The target was a DinB-like domain-containing protein from unclassified Deltaproteobacteria.

Target sequence: MLPNIQKQYDDLKLKLEALLQRLDSLTTERLYYKAGPDKWSIVEAVEHLVIAETGLIEELSKNIPISTLDPAAKTPDKHRIVIKVMERDIEVDVPHESLEPHGRTALEDLLAQWDDIRAMLPGLLAQIAPDKIEDPVFQHPFGGPLDIADTLQFFEVHFDNHMRHIDRILAQPEK

Starting minibinder sequence: QRIRFYRRMLKRYKKMYDELLRELKKMDKGDDDDSSSSPFSFFSEEELRILAAMVKEMIAYLSSQLAALSQ

Predicted complex (target, then binder):
Amino acid sequence: MLPNIQKQYDDLKLKLEALLQRLDSLTTERLYYKAGPDKWSIVEAVEHLVIAETGLIEELSKNIPISTLDPAAKTPDKHRIVIKVMERDIEVDVPHESLEPHGRTALEDLLAQWDDIRAMLPGLLAQIAPDKIEDPVFQHPFGGPLDIADTLQFFEVHFDNHMRHIDRILAQPEK
Amino acid sequence: QRIRFYRRMLKRYKKMYDELLRELKKMDKGDDDDSSSSPFSFFSEEELRILAAMVKEMIAYLSSQLAALSQ
Repeated sequence: MLPNIQKQYDDLKLKLEALLQRLDSLTTERLYYKAGPDKWSIVEAVEHLVIAETGLIEELSKNIPISTLDPAAKTPDKHRIVIKVMERDIEVDVPHESLEPHGRTALEDLLAQWDDIRAMLPGLLAQIAPDKIEDPVFQHPFGGPLDIADTLQFFEVHFDNHMRHIDRILAQPEK
Repeated sequence: QRIRFYRRMLKRYKKMYDELLRELKKMDKGDDDDSSSSPFSFFSEEELRILAAMVKEMIAYLSSQLAALSQ
């Protein structure tokens, strides 16, 4: 794994570990509480992250070691804007129903699924040749085709955005 | 269920588009932002134009999905 990509992976790993400790400190009641039918619980926010990262692994598996995406279609300006929007807590995820949490999967099962998909990531990242590091490996609906560095940046910023979402849930009175 | 989801998303993205157009209008008049309450106040004019085009495309997509589900 190339050193810069290794650092991005290590940062993602540390962020997940921090989230797991945070979740472990919360009661089952707090984890599953919903402030309204259109409001996510903490577990539903976790479910959304697991769904999104499952899509990441699927897309990387299609495009590593050989990309199927058009490098001429890369739109760095759109990617930069997506990053900036998420940093300001403006959601730009593709609003597809498949990304909406269903609230039917227990936290323990979600965390097991997350561990499984994260365990696949180092092997995929190791297959990227140095001379293909700028080849697109992930198609973002707004940001266009992304190389691995921009892909990992997006998923880190997306993760942080949902950590702030969980912060907002915890700031609200439960009862 | 699906219809309610797409209606909610469409409403949100239309609201965002209206906010972006208001911000762009302020910049075209040369009016300095007298309030930084807009979530878009830290974007350049060029960035706002690109974002508005992206949001408009998403509105078209959501409208198409809602129309298909409402048949």

All structures and effects on binding described here came from a prediction model, so they are plausible estimates rather than measurements.

The first variant made R4H and F5L in the binder's first helix. R4 had formed a salt bridge with the target's D38, and F5 had rested against the target's P95, H96, E97 and E100. The pair was predicted to be harmless but no help, and the starting sequence remained the working design. H4 found no lasting partner and L5 reached only E97, but the binder's Y6 and M9 picked up the target's P95 and V94, which may have compensated.

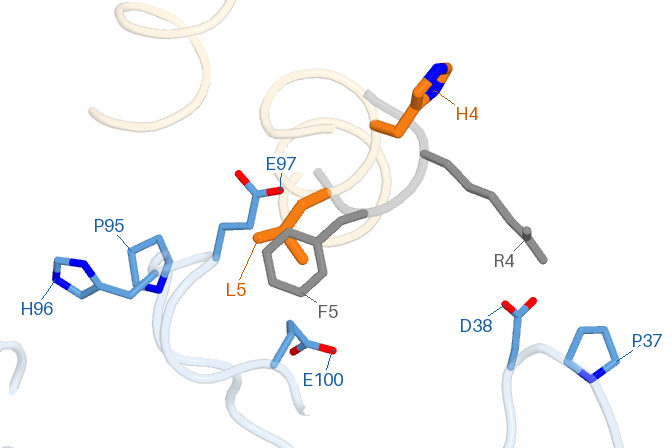
F5L and R4H near the target's D38, P95, H96, E97 and E100, with old side chains gray, new ones orange and target residues blue. These views use one predicted model apiece and draw its polar contacts as dashes; the text goes by what most predictions agree on, which may be fewer bonds.

R4Y and F5M replaced the same salt-bridging arginine and broadly packed ring. The modelled interaction stayed about as strong, and neither mutation was kept. Y4 made no steady contact, while M5 still covered the target's H96, E97 and E100. A flexible methionine could apparently do much of the ring's job.

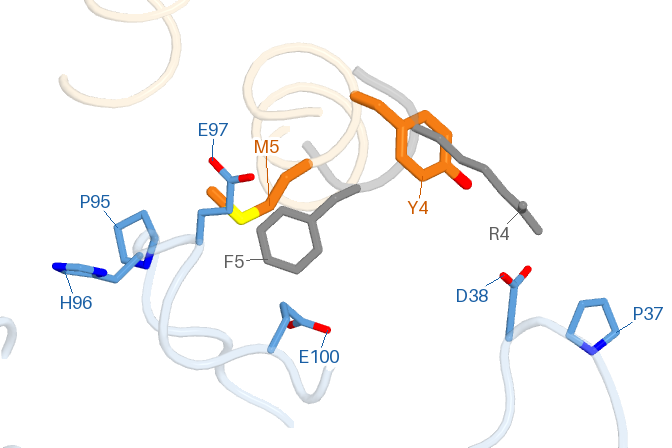
F5M and R4Y beside the target's D38, P95, H96, E97 and E100.

Next came F42Y and F43S in the binder's loop. F42 had lain against the target's R88 and hydrogen-bonded through its backbone to K84, while F43 had covered the target's K84 and V85. This variant was predicted to impair binding severely. Y42 still met R88 but lost the backbone bond, and S43 only grazed K84. Stripping a large hydrophobic group from the target's helix was the likelier cause, though neither mutation was tested alone.

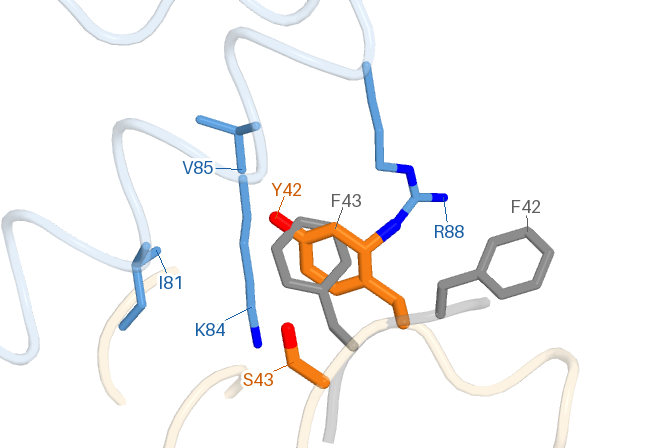
F42Y and F43S with the target's I81, K84, V85 and R88.

R4K and F5Y returned to the binder residues facing the target's D38 and its P95 to E100 stretch. Predicted binding hardly moved, and the working design stood. K4 did not hold the salt bridge despite its charge, while Y5 kept the old packing and added a hydrogen bond to the target's H96 backbone. Both positions seemed tolerant.

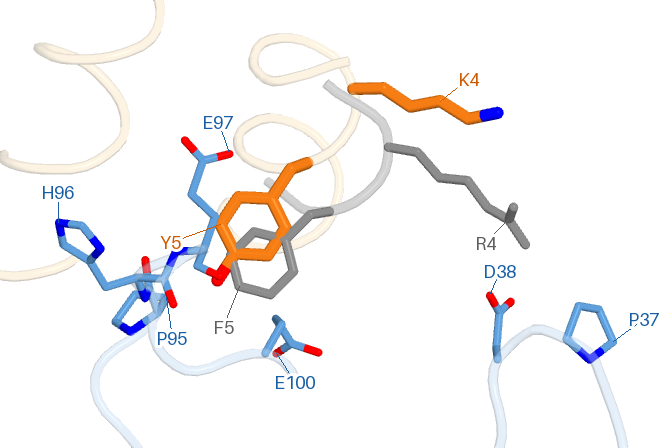
F5Y and R4K near the target's D38, P95, H96, E97 and E100.

Y6D changed a first-helix residue that had only brushed the target's P95 and E97. It came with E47Y in the third helix, where the glutamate had bridged to the target's R80 and K84 and leaned on I81. The combination was predicted to be very harmful. The model could not place the binder with confidence, so no new contacts could be trusted. Losing the acid opposite those basic residues was a plausible cause, but the aspartate may also have unsettled the first helix.

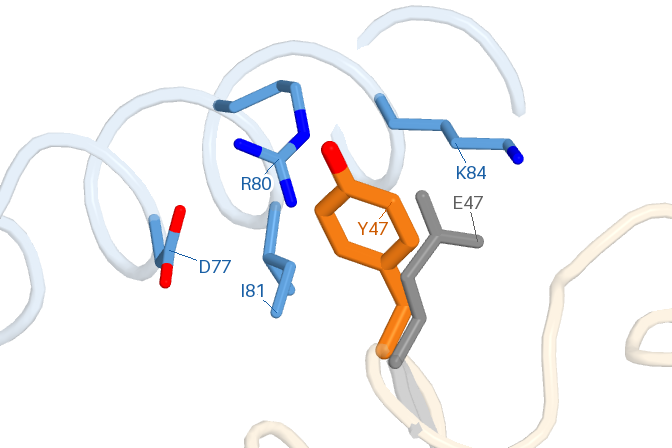
E47Y near the target's D77, R80, I81 and K84, with the variant superposed on the earlier design's pose.

The next variant combined R12Q and L62R. In the first helix, R12 had formed a salt bridge with the target's E91, and in the third, L62 had touched the target's P95. The modelled interaction got stronger, and this became the working design. Q12 hydrogen-bonded to the backbone of the target's E91 and D93 and packed against V92, while R62 bonded to the backbone of P95. An extended loop leaves backbone groups exposed, and satisfying them probably counted for more than a surface salt bridge, although the credit could not be divided between the mutations.

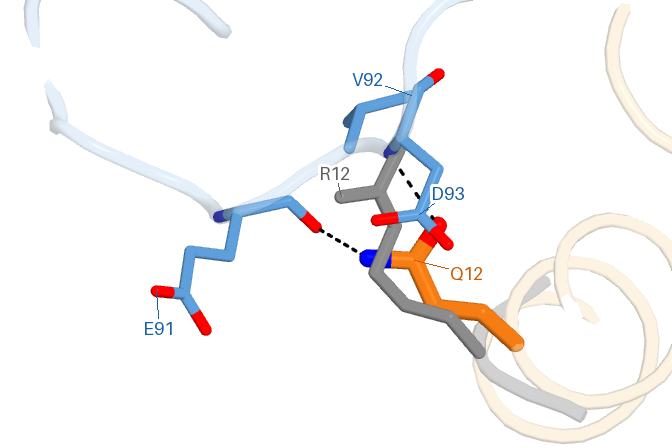
R12Q alongside the target's E91, V92 and D93.

On that background, R2Y replaced an arginine lying against the target's E97, and E47D shortened the acid that paired with the target's R80 and K84. Together they were predicted to impair binding and were dropped. Y2 still touched E97 and D47 kept the salt bridges, but the backbone bond from the binder's F42 to the target's K84 disappeared. The shorter acid may have shifted how the neighboring binder loop sat.

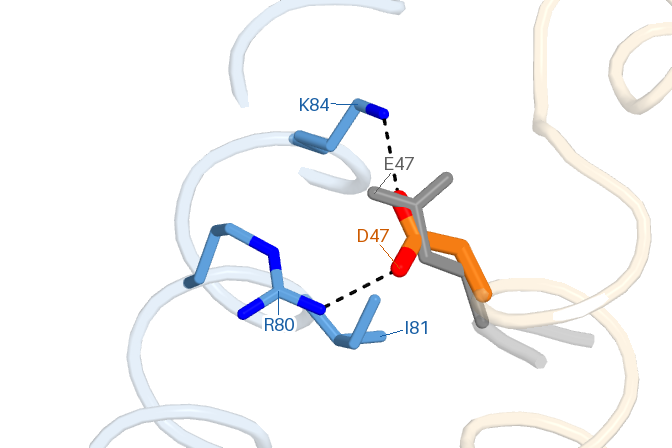
E47D facing the target's R80, I81 and K84.

R4Y was then paired with F40Y. By now R4 had no steady partner, and F40, in the binder's loop, lay against the target's I90. The pair was predicted to be helpful, and both mutations joined the working design. Y4 hydrogen-bonded to the target's D38, and Y40 stayed on I90. The new bond might explain the gain, but Y4 had made no such bond in the earlier variant carrying it, so its value probably depended on context, and Y40 may have contributed too.

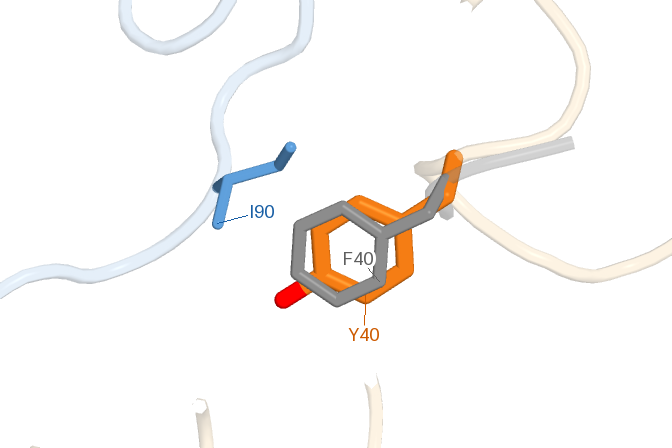
F40Y against the target's I90.

Y13F removed a first-helix hydroxyl from a residue that had bonded to the target's D93 backbone and packed against V92, D93 and F142. With it, F42D replaced the ring lying on the target's R88. The variant was predicted to be harmless, without a gain, and was not kept. F13 lost the hydrogen bond but held V92 and F142, while D42 retained the backbone bond to K84 and added a salt bridge to R88. Either both changes were mild or they offset each other.

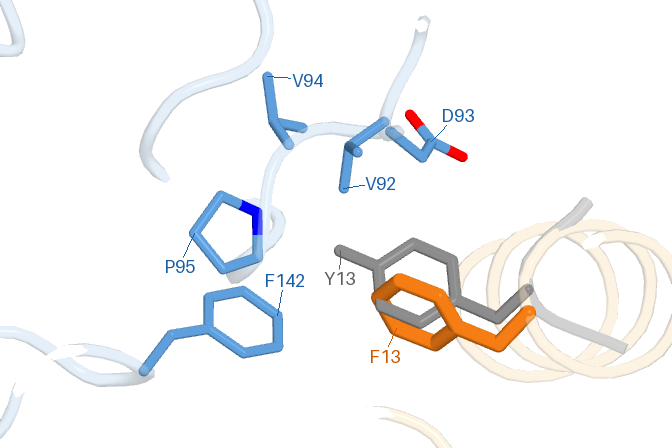
Y13F among the target's V92, D93, P95 and F142.

Y13F, at the residue bonded to the target's D93, was tried again with R2L, which removed a salt bridge to the target's E97. The modelled interaction was essentially unchanged, as was the working design. L2 still touched E97, and F13 again packed against V92 and F142. This suggested that both the hydroxyl at 13 and the charge at 2 were dispensable.

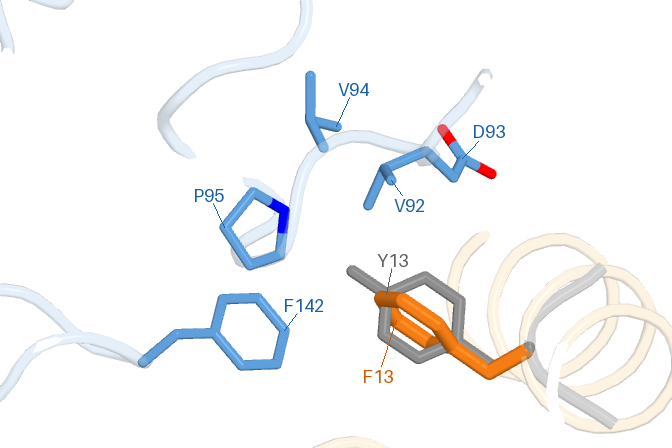
Y13F beside the target's V92, D93, P95 and F142.

R8E reversed the charge of a first-helix arginine that bridged to the target's D93 and E100, and R62K altered the residue bonded to the target's P95 backbone. The modelled interaction got weaker. K62 preserved that bond, whereas E8 made only glancing contact with D93, and the binder's Q12 lost its bond to the D93 backbone. An acid placed among acids was the more likely culprit.

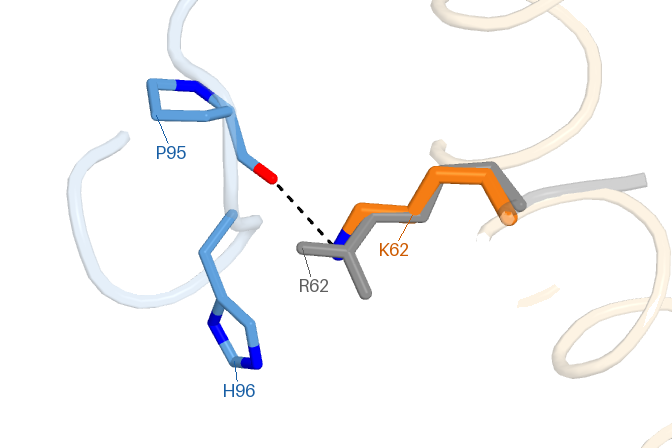
R62K next to the target's P95 and H96.

F42E again replaced the ring on the target's R88, this time with L66I at a third-helix position that had no steady target contact. This was predicted to be harmful. E42 kept the backbone bond to the target's K84 and formed a salt bridge with R88 but no longer packed against it, I66 remained off the interface, and the binder's Y13 slipped away from the target's V92 and D93. Since aspartate had been tolerated at 42, charge alone was a poor explanation. Lost packing, or a β-branched residue straining the helix, may have mattered.

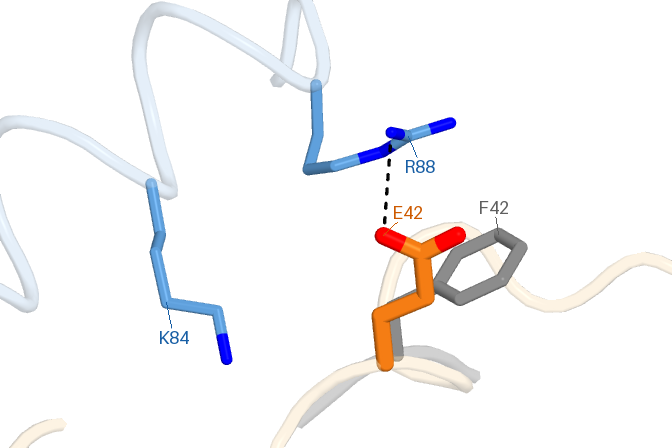
F42E with the target's K84 and R88.

Another variant shortened the partner of the target's R80 and K84 with E47D and added E57R, where the third-helix glutamate had just reached the target's K78. Predicted binding was impaired. D47 kept its salt bridges, but once more the binder's F42 lost its backbone bond to K84, strengthening the suspicion that glutamate's length mattered. R57 also brought a positive charge close to K78, probably adding repulsion.

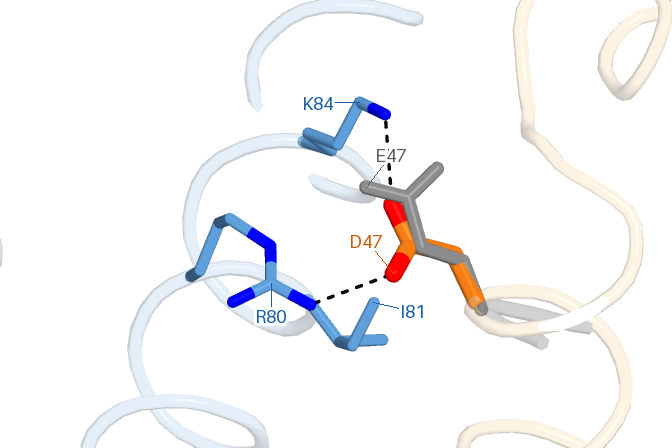
E47D opposite the target's R80, I81 and K84.

F42W and L51F enlarged two hydrophobic residues, the first resting on the target's R88 and the second, in the third helix, on the target's I81 and V85. The modelled interaction weakened. Both new rings kept the old partners, but across the interface the binder's M9 lost the target's D93 and Y13 lost V92. Extra bulk may have nudged the binder out of position, though the contacts did not settle this.

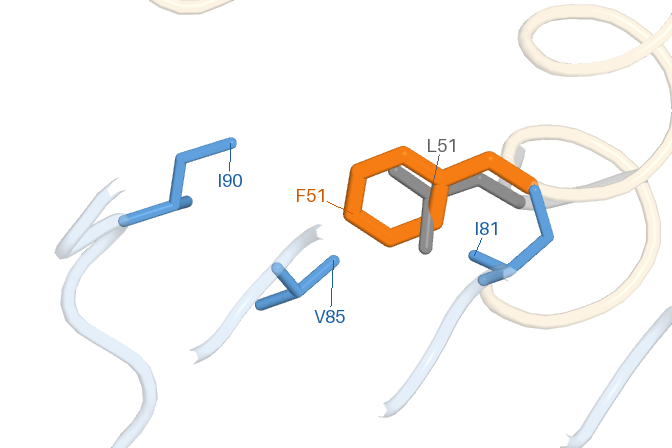
L51F against the target's I81, V85 and I90.

R2L and R62L removed the arginines that bridged to the target's E97 and bonded to its P95 backbone. They were predicted to impair binding. L2 stayed against E97, but L62 scarcely reached P95, and the binder's Q12 lost its bond to the target's E91. Because R2L had been tolerated earlier, the loss pointed to position 62, where leucine cannot offer a side-chain hydrogen bond.

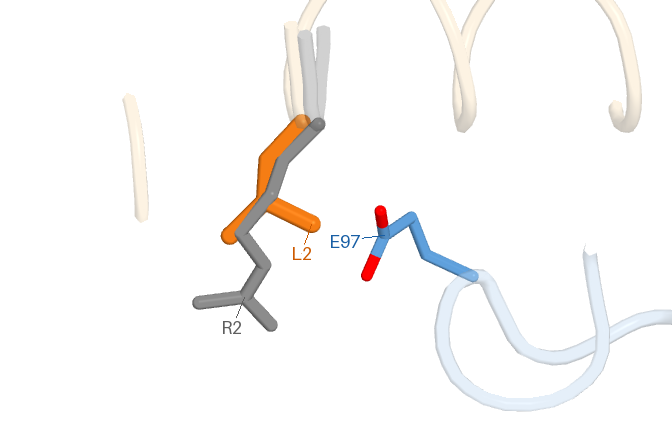
R2L beside the target's E97.

P39F and Y40V changed neighboring binder loop residues that both packed against the target's I90. The variant was predicted to be harmful. F39 still reached I90, but V40 had no lasting contact. Valine was probably too short to stand in for the ring, and losing proline may also have loosened the loop.

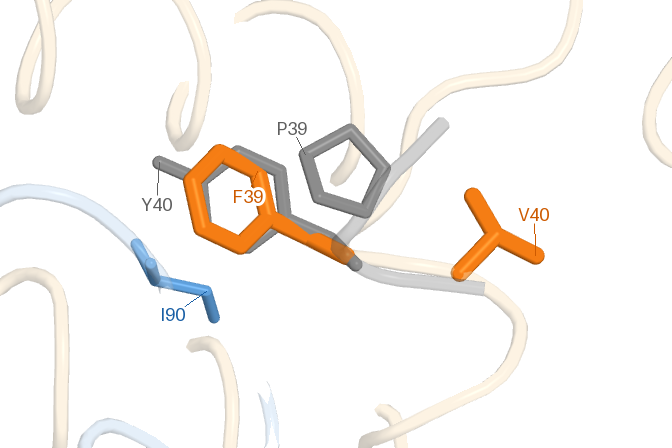
P39F and Y40V around the target's I90, with the old binder superposed on the new pose.

Y4R undid the tyrosine bonded to the target's D38, while M9V shortened a first-helix residue lying against the target's D93. The modelled interaction got weaker. R4 found no steady partner, and although V9 still touched D93, the binder's Y13 lost contact with it. The result fitted a useful role for Y4 in this background, but valine's poor helix propensity could also have been responsible.

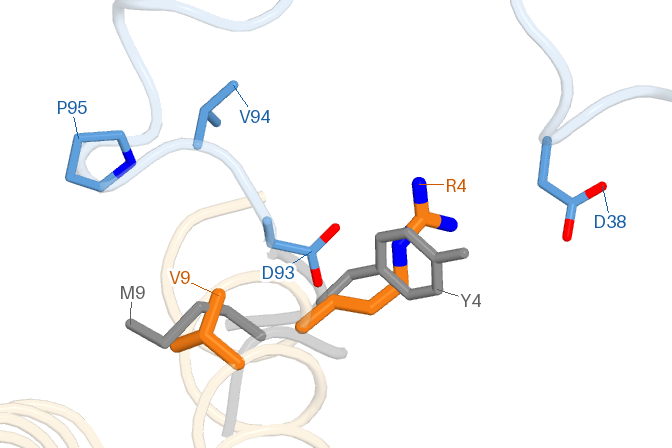
M9V and Y4R near the target's D38, D93, V94 and P95.

Y40F took the hydroxyl off the ring on the target's I90, and M54F replaced a third-helix methionine that had packed against the target's K78 and F142. This was predicted to be highly harmful. F40 stayed on I90, whereas F54 kept F142 but lost K78, and the binder's M9 and Y13 lost their packing with the target's D93 and V92. Phenylalanine had already occupied position 40 in earlier working designs, so the larger suspicion fell on a rigid ring fitting poorly where methionine could bend.

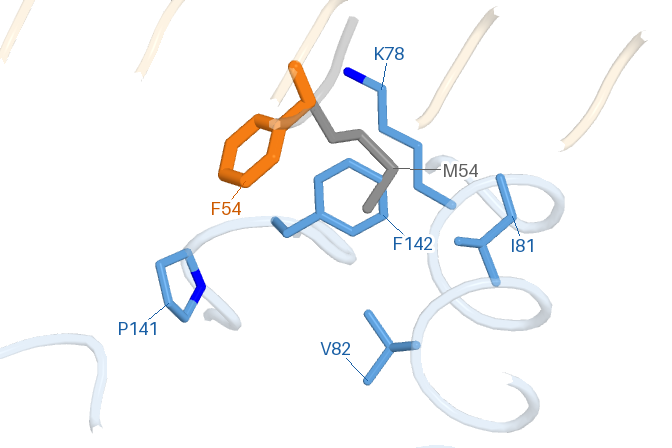
M54F among the target's K78, I81, V82, P141 and F142.

The best design overall carried R4Y, R12Q, F40Y and L62R. It was predicted to bind far better than the starting design, with a confidently modelled interface.

Final sequence: QRIYFYRRMLKQYKKMYDELLRELKKMDKGDDDDSSSSPYSFFSEEELRILAAMVKEMIAYRSSQLAALSQ

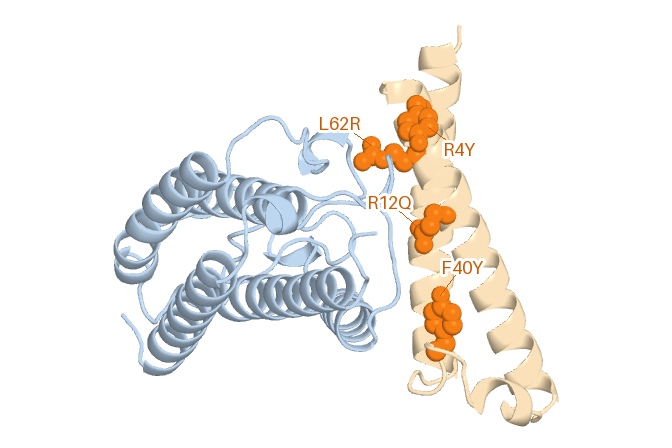
The final complex, with the target pale blue, the binder pale orange and side chains that differ from the start as orange spheres.

Since every mutation came paired with another, preferences at single positions remained inferences. Along the target's K78 to R88 helix and the nearby I90 and F142, the predictions favored hydrophobic binder residues of the right size: P39 and an aromatic at 40 against I90, F43 over K84 and V85, L51 on I81 and V85, and a flexible M54 against K78 and F142. They also favored glutamate at binder position 47, opposite the target's R80 and K84, with the backbone bond from position 42 to K84 intact.

Along the target's E91 to E100 stretch, the predictions favored backbone hydrogen bonds from the binder's Q12 and R62, an aromatic ring at 13 against V92 and F142, and a positive R8 between D93 and E100. Y4 offered a further bond to the target's D38, while binder positions 2 and 5 allowed some variety. The predictions argued against placing like charges opposite the target's D93, E100 or K78, shrinking binder residues 40, 43 or 47, and putting bulky rings at 47, 51 or 54.